User: How can an antibody cover a site where greasy helical side chains lie beside polar groups on strands and loops? Burying the former sheds water favorably, but burying the latter calls for hydrogen-bond partners. My target is a YokE-like PH domain-containing protein from an Anaerolineae bacterium, and the binder is an antibody Fv.

Target: MGEKLSLEKIQRELSQHLEPGETLLVCGYGAIGVKSCYIGLSDRRLLLNERTLRDESKGLEEIPLADIAEAQIKKPRLFPLDMYLAGLLMKQRRLWIRTHSGRRLEITLQKLLPVKGNETVAERIMAELQARVPGLAQSS

Starting binder: VH: EVQLVESGGGLVQPGGSLRLSCAASGFTSSSSFTHWVRQAPGKGLEWVAAINANSGSTYYADSVKGRFTISADTSKNTAYLQMNSLRAEDTAVYYCSRVDVELKQLVWGQGTLVTVSS VL: DIQMTQSPSSLSASVGDRVTITCRASQDIIFYLAWYQQKPGKAPKLLIYSAYNLLSGVPSRFSGSRSGTDFTLTISSLQPEDFATYYCQQYLSTPPTFGQGTKVEIK

Backbone model:
């Protein structure tokens, strides 16, 4: 359906996947490579909901907190076109995560006017992971 | 006041060369990127080249690769566009642009006209 | 290269009108889309980045939106100073590419 992008839409759609007693702590809108994705962190798992070009769900992927081995926030990429207008003006963040099985993913997050607070999502996810994942490794 | 000033434009015959300058002043700056964007008379905008003055990395549009060279002299706060083997389709107003981090703006110069004609 | 197709190429409007300009990307660019305003004899001015975000000092009557690879610039109530040519630009990948422009003229 043609509902406009908003923080409320993201929160509602991610909440539909939660189990009884599960709490959604952080949500936002990001990119993994060139794929648009709703990003959620609950008290149990990281939720990744890839979106179609019409902003429809392509499916939900989850990573349980226990599977997360390492996480860090990386600097914006150095390429001038990826960074020139966006990186200098938008405070982009790259949230990098590695699982115990060796899976790696990188989520690009930045300010987006219709998604209130999207510029704070990476830091808020990191803070929750640091509080909830024993032995979380960070590289810097 | 933050300013960029282009210079070096003029009339040149096909096959000729020109060197454009983009002099920056008033930047308190952490930005190291300078871009060149051109606009043919009555036409749209075309990105041409960029340089990261800190790393020395350079980037070019395919239409100018091998003919144009971008450079910077950080001691003079100036970027340069050396244009060789000029063609009629290179005729345009050439703008330089650079981010000012304090103003949170993309700053542009006034432009300098390059005319390539017999 | 990613092509940006703007429409319309020109339009006539009166002060107070709502104006909509559309830009279509030839492939997915996510939200890496900028809008520029250019007045005759002047350099372009960046209005909107990341499809949605107004630069500081840009009037709130300007807004941007995205539906897939279709991007829209809207001026909610056209003012005399808004008569200009508008360009979109993708900056997801090199080379950054501009649309052909949309000239907004007084009716």
């Amino acid at each position: 359906m043609g509902e406009k992008l908003s923080l409320e839409k993201i929160q509602r759609e991610l909440s539909q996947h939660l189990e009884p007693g599960e709490t959604l702590l952080v949500c936002g809108y990001g990119a993994i490579g060139v794929k648009s994705c709703y990003i959620g962190l609950s008290d149990r798992r990281l939720l990744l909901n890839e979106r179609t070009l019409r902003d429809e769900s392509k499916g939900l992927e989850e990573i349980p907190l226990a599977d997360i081995a390492e996480a860090q926030i990386k600097k914006p990429r150095l390429f001038p076109l990826d960074m020139y207008l966006a990186g200098l003006l938008m405070k982009q963040r790259r949230l990098w995560i590695r699982t115990h099985s060796g899976r790696r993913l990188e989520i690009t997050l930045q300010k987006l006017l219709p998604v209130k607070g999207n510029e704070t999502v990476a830091e808020r996810i990191m803070a929750e992971l640091q509080a909830r994942v024993p032995g979380l490794a960070q590289s810097s | 006041e933050v300013q960029l000033v282009e210079s070096g434009g003029g009339l040149v015959q096909p096959g000729g060369s020109l060197r454009l300058s983009c002099a920056a002043s008033g930047f308190t700056s952490s930005s190291s990127f300078t871009h060149w964007v051109r606009q043919a008379p009555g036409k749209g905008l075309e990105w041409v080249a960029a340089i990261n003055a800190n790393s020395g990395s350079t980037y070019y549009a395919d239409s100018v690769k091998g003919r144009f060279t971008i450079s910077a002299d950080t001691s003079k706060n100036t970027a340069y566009l050396q244009m060789n083997s000029l063609r009629a389709e290179d005729t345009a107003v050439y703008y330089c642009s650079r981010v000012d981090v304090e103003l949170k703006q993309l700053v542009w110069g006034q432009g300098t006209l390059v005319t390539v004609s017999s | 290269d990613i092509q940006m197709t703007q429409s319309p190429s020109s339009l006539s409007a009166s002060v107070g009108d709502r104006v909509t300009i559309t830009c279509r990307a030839s492939q997915d660019i996510i939200f890496y889309l900028a809008w520029y305003q250019q007045k005759p004899g002047k350099a372009p001015k960046l209005l909107i980045y990341s499809a949605y975000n107004l630069l500081s000092g840009v009037p709130s009557r300007f807004s941007g939106s995205r539906s897939g690879t279709d991007f829209t610039l809207t001026i909610s109530s056209l003012q005399p100073e808004d008569f200009a040519t508008y360009y979109c630009q993708q900056y997801l990948s090199t080379p950054p590419t501009f649309g052909q422009g949309t000239k907004v003229e007084i009716k």

Model: It has to match both shape and chemistry. All structures and binding outcomes here are predictions from modeled complexes, not measurements. H: and L: mark the binder's heavy and light chains, each numbered sequentially, while target residues have no prefix. Each step is compared with the parent, the best design so far.

User: What happens with threonine in place of H:Leu106, glycine in place of L:Ile30 and threonine in place of L:Ser93?

Model: The combination is predicted to destabilize the complex severely, so the parent stays. H:Leu106 rests against Leu85 and L:Ile30 against Val34, while L:Ser93 only grazes Leu81 and Asp82. The variant has no reliable binding pose. Lost hydrophobic contact is a plausible cause, but no single edit can be blamed.

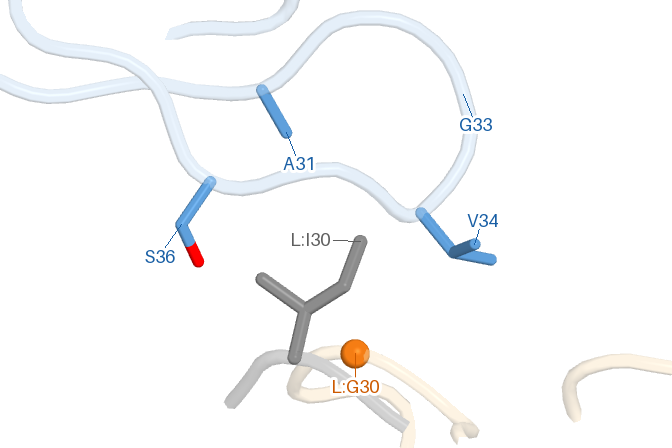
Glycine in place of L:Ile30 near Gly33 and Val34, with the old side chain in gray, the new residue in orange and target residues in blue. Throughout, dashed lines are the polar contacts of just the one model drawn; the text counts only contacts that most of the models share.

User: And lysine in place of L:Ser50?

Model: The predicted effect is strongly negative, and the edit is dropped. This serine in CDR-L2 hydrogen-bonds to Gln110. With lysine, no dependable arrangement of the complex emerges, perhaps because a long, charged side chain cannot fit where a small hydroxyl sits.

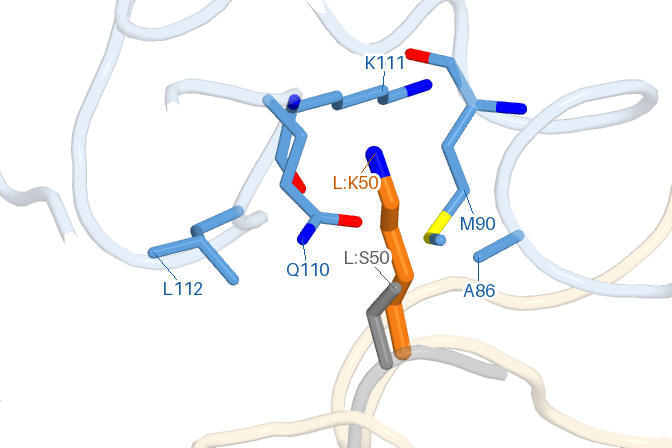
Lysine in place of L:Ser50, overlaid on the parent's pose, near Gln110 and Lys111.

User: What about tyrosine in place of L:Ser50?

Model: It underperforms badly in silico, leaving the parent unchanged. Tyrosine keeps a hydroxyl, but on the far end of a ring, poorly placed to copy serine's bond to Gln110. The pose is again uncertain. Since both a charged and a neutral replacement fare poorly, size is the likelier problem.

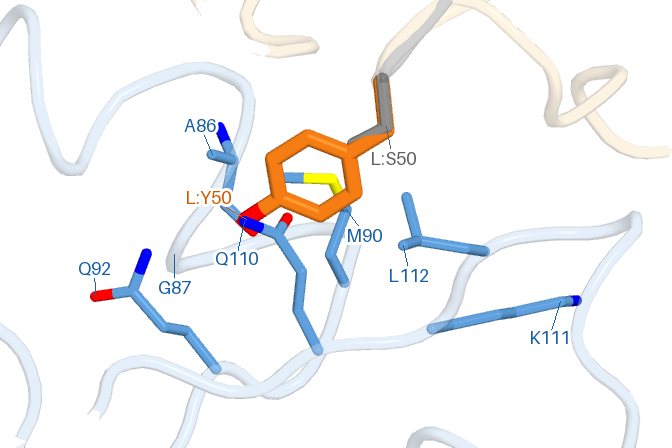
Tyrosine in place of L:Ser50, overlaid on the parent's pose, near Gln92 and Gln110.

User: How does proline in place of H:Phe33 fare?

Model: It is predicted to stabilize the complex and becomes the parent. Phenylalanine at this CDR-H1 position lies against Pro80 and Tyr84, whereas proline meets Phe79 and Tyr84. Elsewhere, H:Tyr59 gains contact with Phe79 and L:Leu92 with Val34. The compact ring may let the surfaces settle together while still offering Tyr84 a nonpolar face.

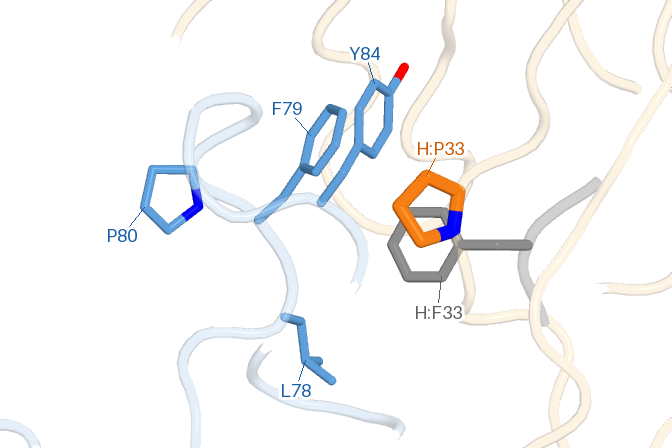
Proline in place of H:Phe33, with Phe79, Pro80 and Tyr84.

User: What does tryptophan in place of L:Phe31 do?

Model: The predicted effect is positive, and the edit carries forward. In CDR-L1, phenylalanine touches Tyr29, Gln110 and Leu112. Tryptophan keeps Tyr29 and Leu112, extends over Gly30 and Ala31, and hydrogen-bonds to Gln110. Those small strand residues probably leave room for the broader indole, whose NH also suits a polar neighbor.

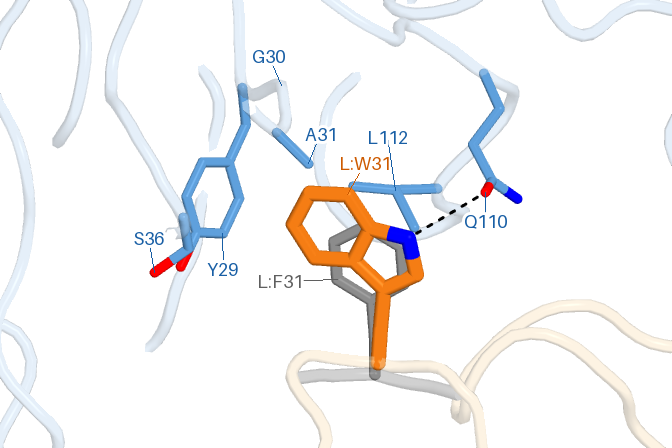
Tryptophan in place of L:Phe31, with Tyr29, Gly30, Ala31, Gln110 and Leu112.

User: And glycine in place of L:Ala34?

Model: The predicted effect is neutral, so alanine stays. Its methyl group just brushes Leu85, and glycine makes no lasting target contact. So marginal a touch apparently contributes little.

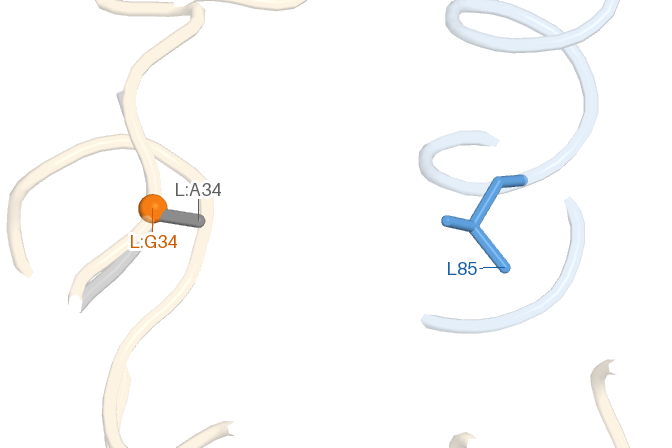
Glycine in place of L:Ala34, near Leu85.

User: What comes of glutamine in place of H:Lys104?

Model: It performs about like the parent in silico and is not kept. This CDR-H3 lysine leans on Met90, close to the like-charged Lys91. Glutamine removes the charge, hydrogen-bonds to the Gly87 backbone and lies against Leu88. That looks attractive, but losing the Met90 contact may offset any benefit.

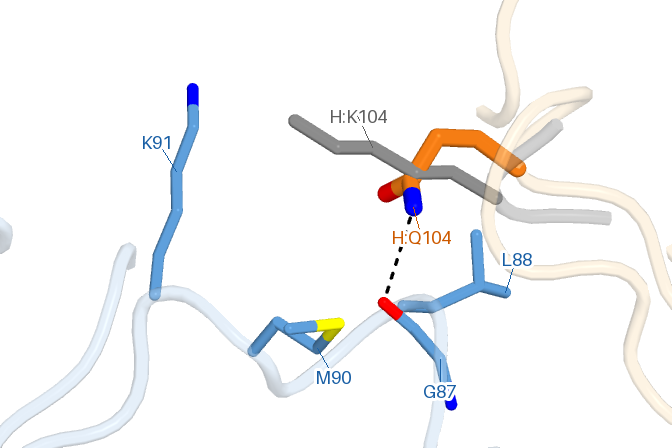
Glutamine in place of H:Lys104, with Gly87, Leu88, Met90 and Lys91.

User: Suppose we combine isoleucine in place of H:His35, phenylalanine in place of H:Tyr59 and phenylalanine in place of L:Asn53.

Model: Together they are predicted to destabilize the complex greatly, and none is retained. In the parent, H:His35 contacts Met83 and Tyr84, and H:Tyr59 contacts Met83. L:Asn53 rests on Lys111 and hydrogen-bonds to the backbone of Lys111 and Leu113. The variant finds no trustworthy pose. A phenyl ring cannot replace those hydrogen bonds, though the heavy-chain edits could also be responsible.

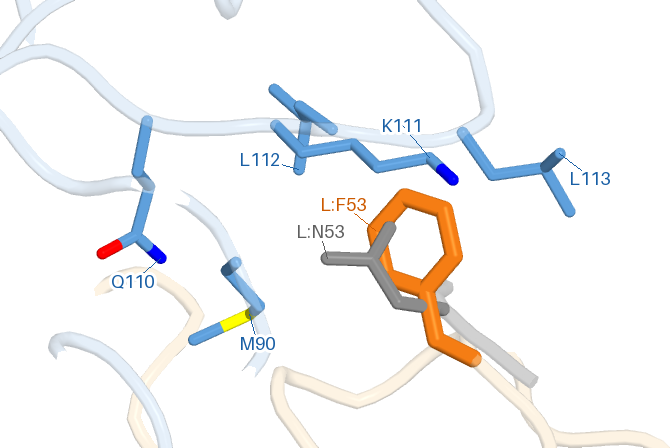
Phenylalanine in place of L:Asn53, near Lys111, Leu112 and Leu113.

User: What about histidine in place of H:Ser31?

Model: Predicted stability is essentially unchanged, and the parent stands. Serine skims Leu78 from CDR-H1, while histidine holds no persistent contact. The position seems too peripheral for the added ring to matter.

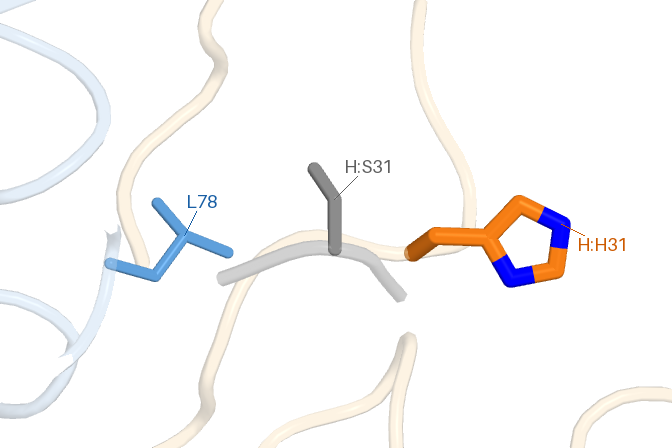
Histidine in place of H:Ser31, near Leu78.

User: And isoleucine in place of L:Leu54?

Model: In silico it is level with the parent, so leucine remains. Both isomers only graze Leu113. The framework residue L:Tyr49 trades Leu88 for Met90, exchanging one nonpolar partner for another with no evident gain.

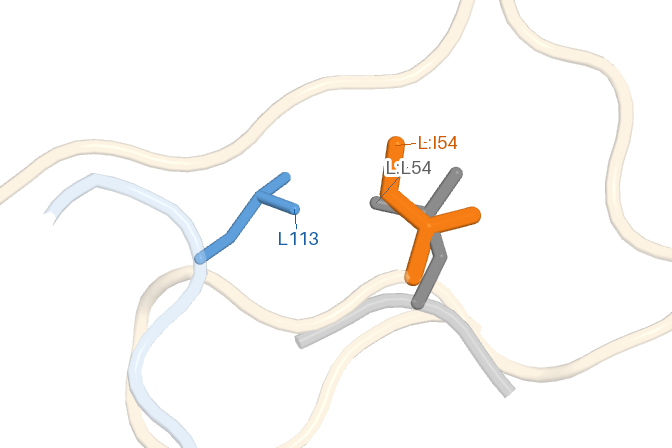
Isoleucine in place of L:Leu54, near Leu113.

User: What follows from asparagine in place of H:Ser32, glycine in place of H:Gln105 and glutamate in place of L:Ser50?

Model: The set underperforms by a wide margin in silico and is discarded. H:Ser32 has no regular target partner, H:Gln105 brushes Leu88, and L:Ser50 bonds to Gln110. The variant's pose is unresolved. Glutamate is the natural suspect, since larger residues at L:50 fare poorly with positive, neutral and now negative charge, but this step does not isolate it.

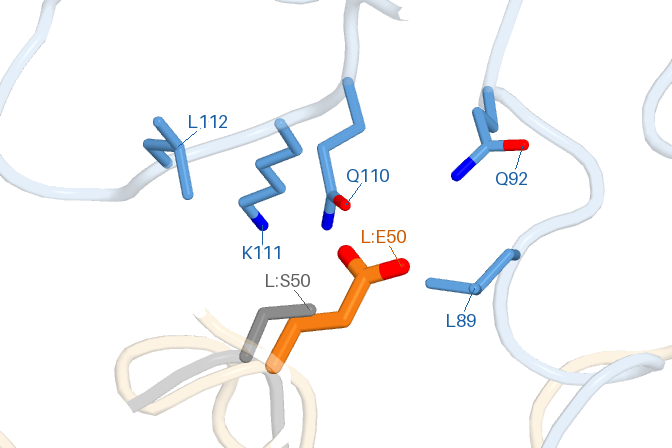
Glutamate in place of L:Ser50, overlaid on the parent's pose, near Gln110 and Lys111.

User: How about threonine in place of H:Val101, methionine in place of L:Leu55 and tyrosine in place of L:Ser93?

Model: This variant outperforms the parent in silico, and all three edits carry forward. At H:101, contact shifts from Met90 to Leu88, and at L:55 from Leu88 to Leu89. L:Ser93 has no consistent partner, whereas tyrosine reaches Val34 from CDR-L3. The gain may reflect a better fit around the helical leucines, new nonpolar contact on the Val34 loop, or both, and the credit cannot be divided.

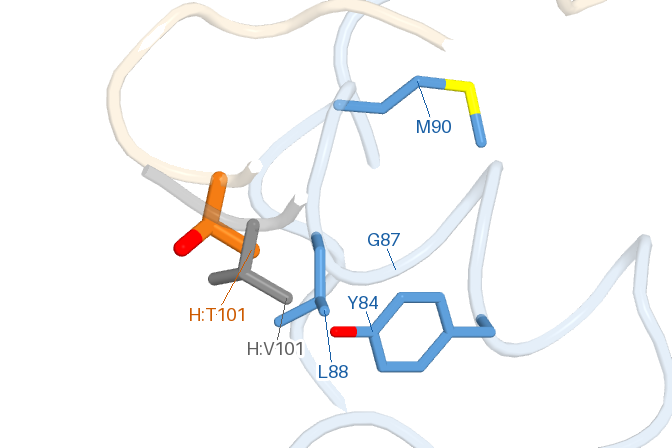
Threonine in place of H:Val101, with Tyr84, Leu88 and Met90.

User: And threonine in place of H:Asn54?

Model: The predicted effect is negligible, so the edit is left behind. Neither residue at this CDR-H2 position engages the target steadily. Elsewhere, L:Trp31 gains a hydrogen bond to Gln110, an interaction that comes and goes between models, and H:Val99 loses contact with Leu85.

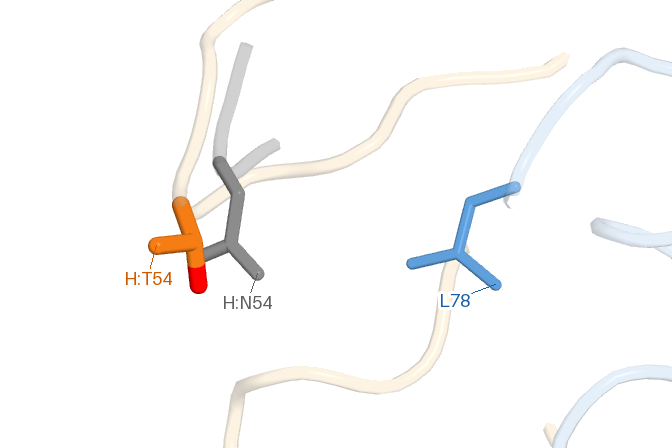
Threonine in place of H:Asn54, near Leu78.

User: What happens with phenylalanine in place of L:Trp31, leucine in place of L:Thr94 and alanine in place of L:Pro96?

Model: The predicted effect is negative, and the parent is kept. Phenylalanine holds Tyr29 and Leu112 but gives up Gly30, Ala31 and Gln110. Alanine loses proline's contact with Leu81, while leucine, like threonine, only skims Pro80. The result agrees with tryptophan's earlier advantage, although uncovering Leu81 may contribute too.

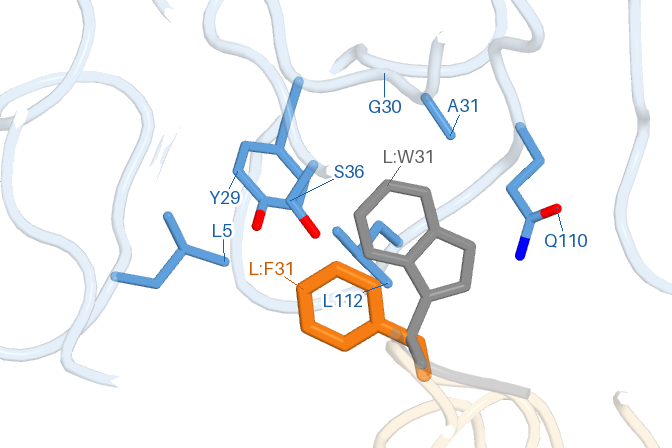
Phenylalanine in place of L:Trp31, with Tyr29, Gly30, Ala31, Gln110 and Leu112.

User: What does tryptophan in place of L:Tyr52 do?

Model: It is predicted to leave the complex about as stable as before, so tyrosine stays. Tyrosine lies against Leu5 and Pro114, and tryptophan adds Leu112 and Leu113. However, the backbone hydrogen bond between L:Gly68 and Leu53 disappears, which may cancel the wider coverage.

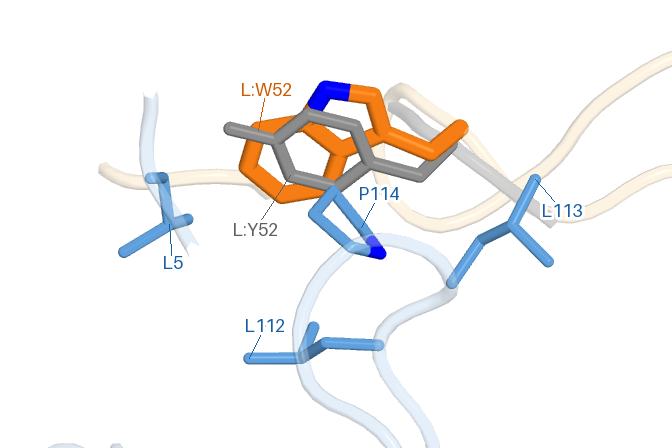
Tryptophan in place of L:Tyr52, with Leu5, Leu112, Leu113 and Pro114.

User: And phenylalanine in place of H:Pro33, aspartate in place of H:Leu106 and phenylalanine in place of L:Trp31?

Model: These are predicted to destabilize the complex sharply and are not adopted. In the parent, H:Pro33 meets Tyr84, H:Leu106 meets Leu85, and L:Trp31 spans Tyr29 through Ala31, Gln110 and Leu112. No credible pose remains. Two edits undo earlier gains, but the starting design binds in the model with both phenylalanines. That casts suspicion on the carboxylate beside nonpolar Leu85, though it is not tested alone.

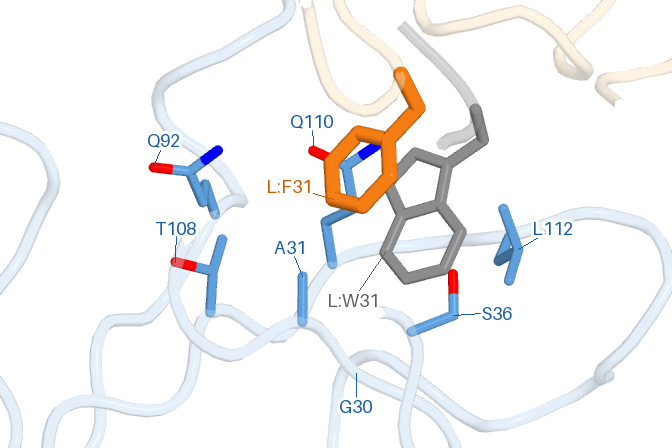
Phenylalanine in place of L:Trp31, near Gly30, Ala31, Gln110 and Leu112.

User: Which design is best overall?

Model: The current parent, carrying H:Pro33, H:Thr101, L:Trp31, L:Met55 and L:Tyr93. It far outperforms the starting design in silico, and its interface is predicted with confidence.

Final binder: VH: EVQLVESGGGLVQPGGSLRLSCAASGFTSSSSPTHWVRQAPGKGLEWVAAINANSGSTYYADSVKGRFTISADTSKNTAYLQMNSLRAEDTAVYYCSRVDTELKQLVWGQGTLVTVSS VL: DIQMTQSPSSLSASVGDRVTITCRASQDIIWYLAWYQQKPGKAPKLLIYSAYNLMSGVPSRFSGSRSGTDFTLTISSLQPEDFATYYCQQYLYTPPTFGQGTKVEIK

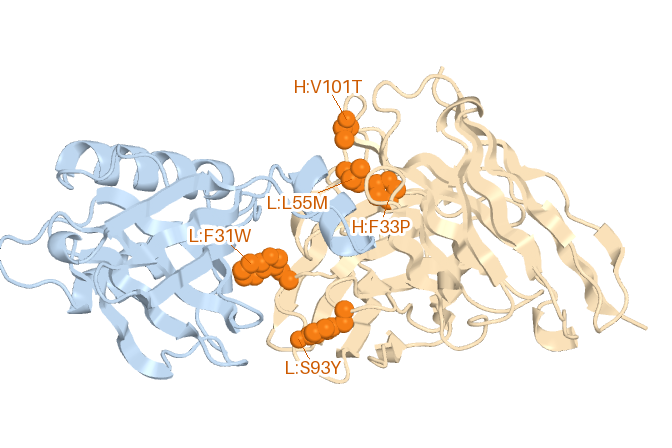
The whole final complex, with the target in pale blue, the binder in pale orange and side chains that differ from the start as orange spheres.

User: So what does this target want from a binder?

Model: The predictions favor mostly nonpolar cover for the helical patch: a compact proline at H:33 against Tyr84, H:Val99 and H:Leu106 against Leu85, and L:Pro96 against Leu81. L:Tyr49 covers Leu89 and Met90. H:Thr101 on Leu88, L:Met55 on Leu89 and L:Tyr93 beside L:Ile30 on Val34 are favored as a group.

On the strands and loops, they favor a broad indole at L:31 over Gly30 and Ala31, and either tyrosine or tryptophan at L:52 against Pro114. Polar partners matter here too, with a small serine at L:50 near Gln110 and asparagine at L:53 bonding to the backbone of Lys111 and Leu113.

The clearest thing to avoid is a larger side chain at L:50. With less certainty, because the edits come in combinations, the predictions also argue against polar residues at H:106, trimming L:Ile30 or L:Pro96, and a nonpolar residue at L:53.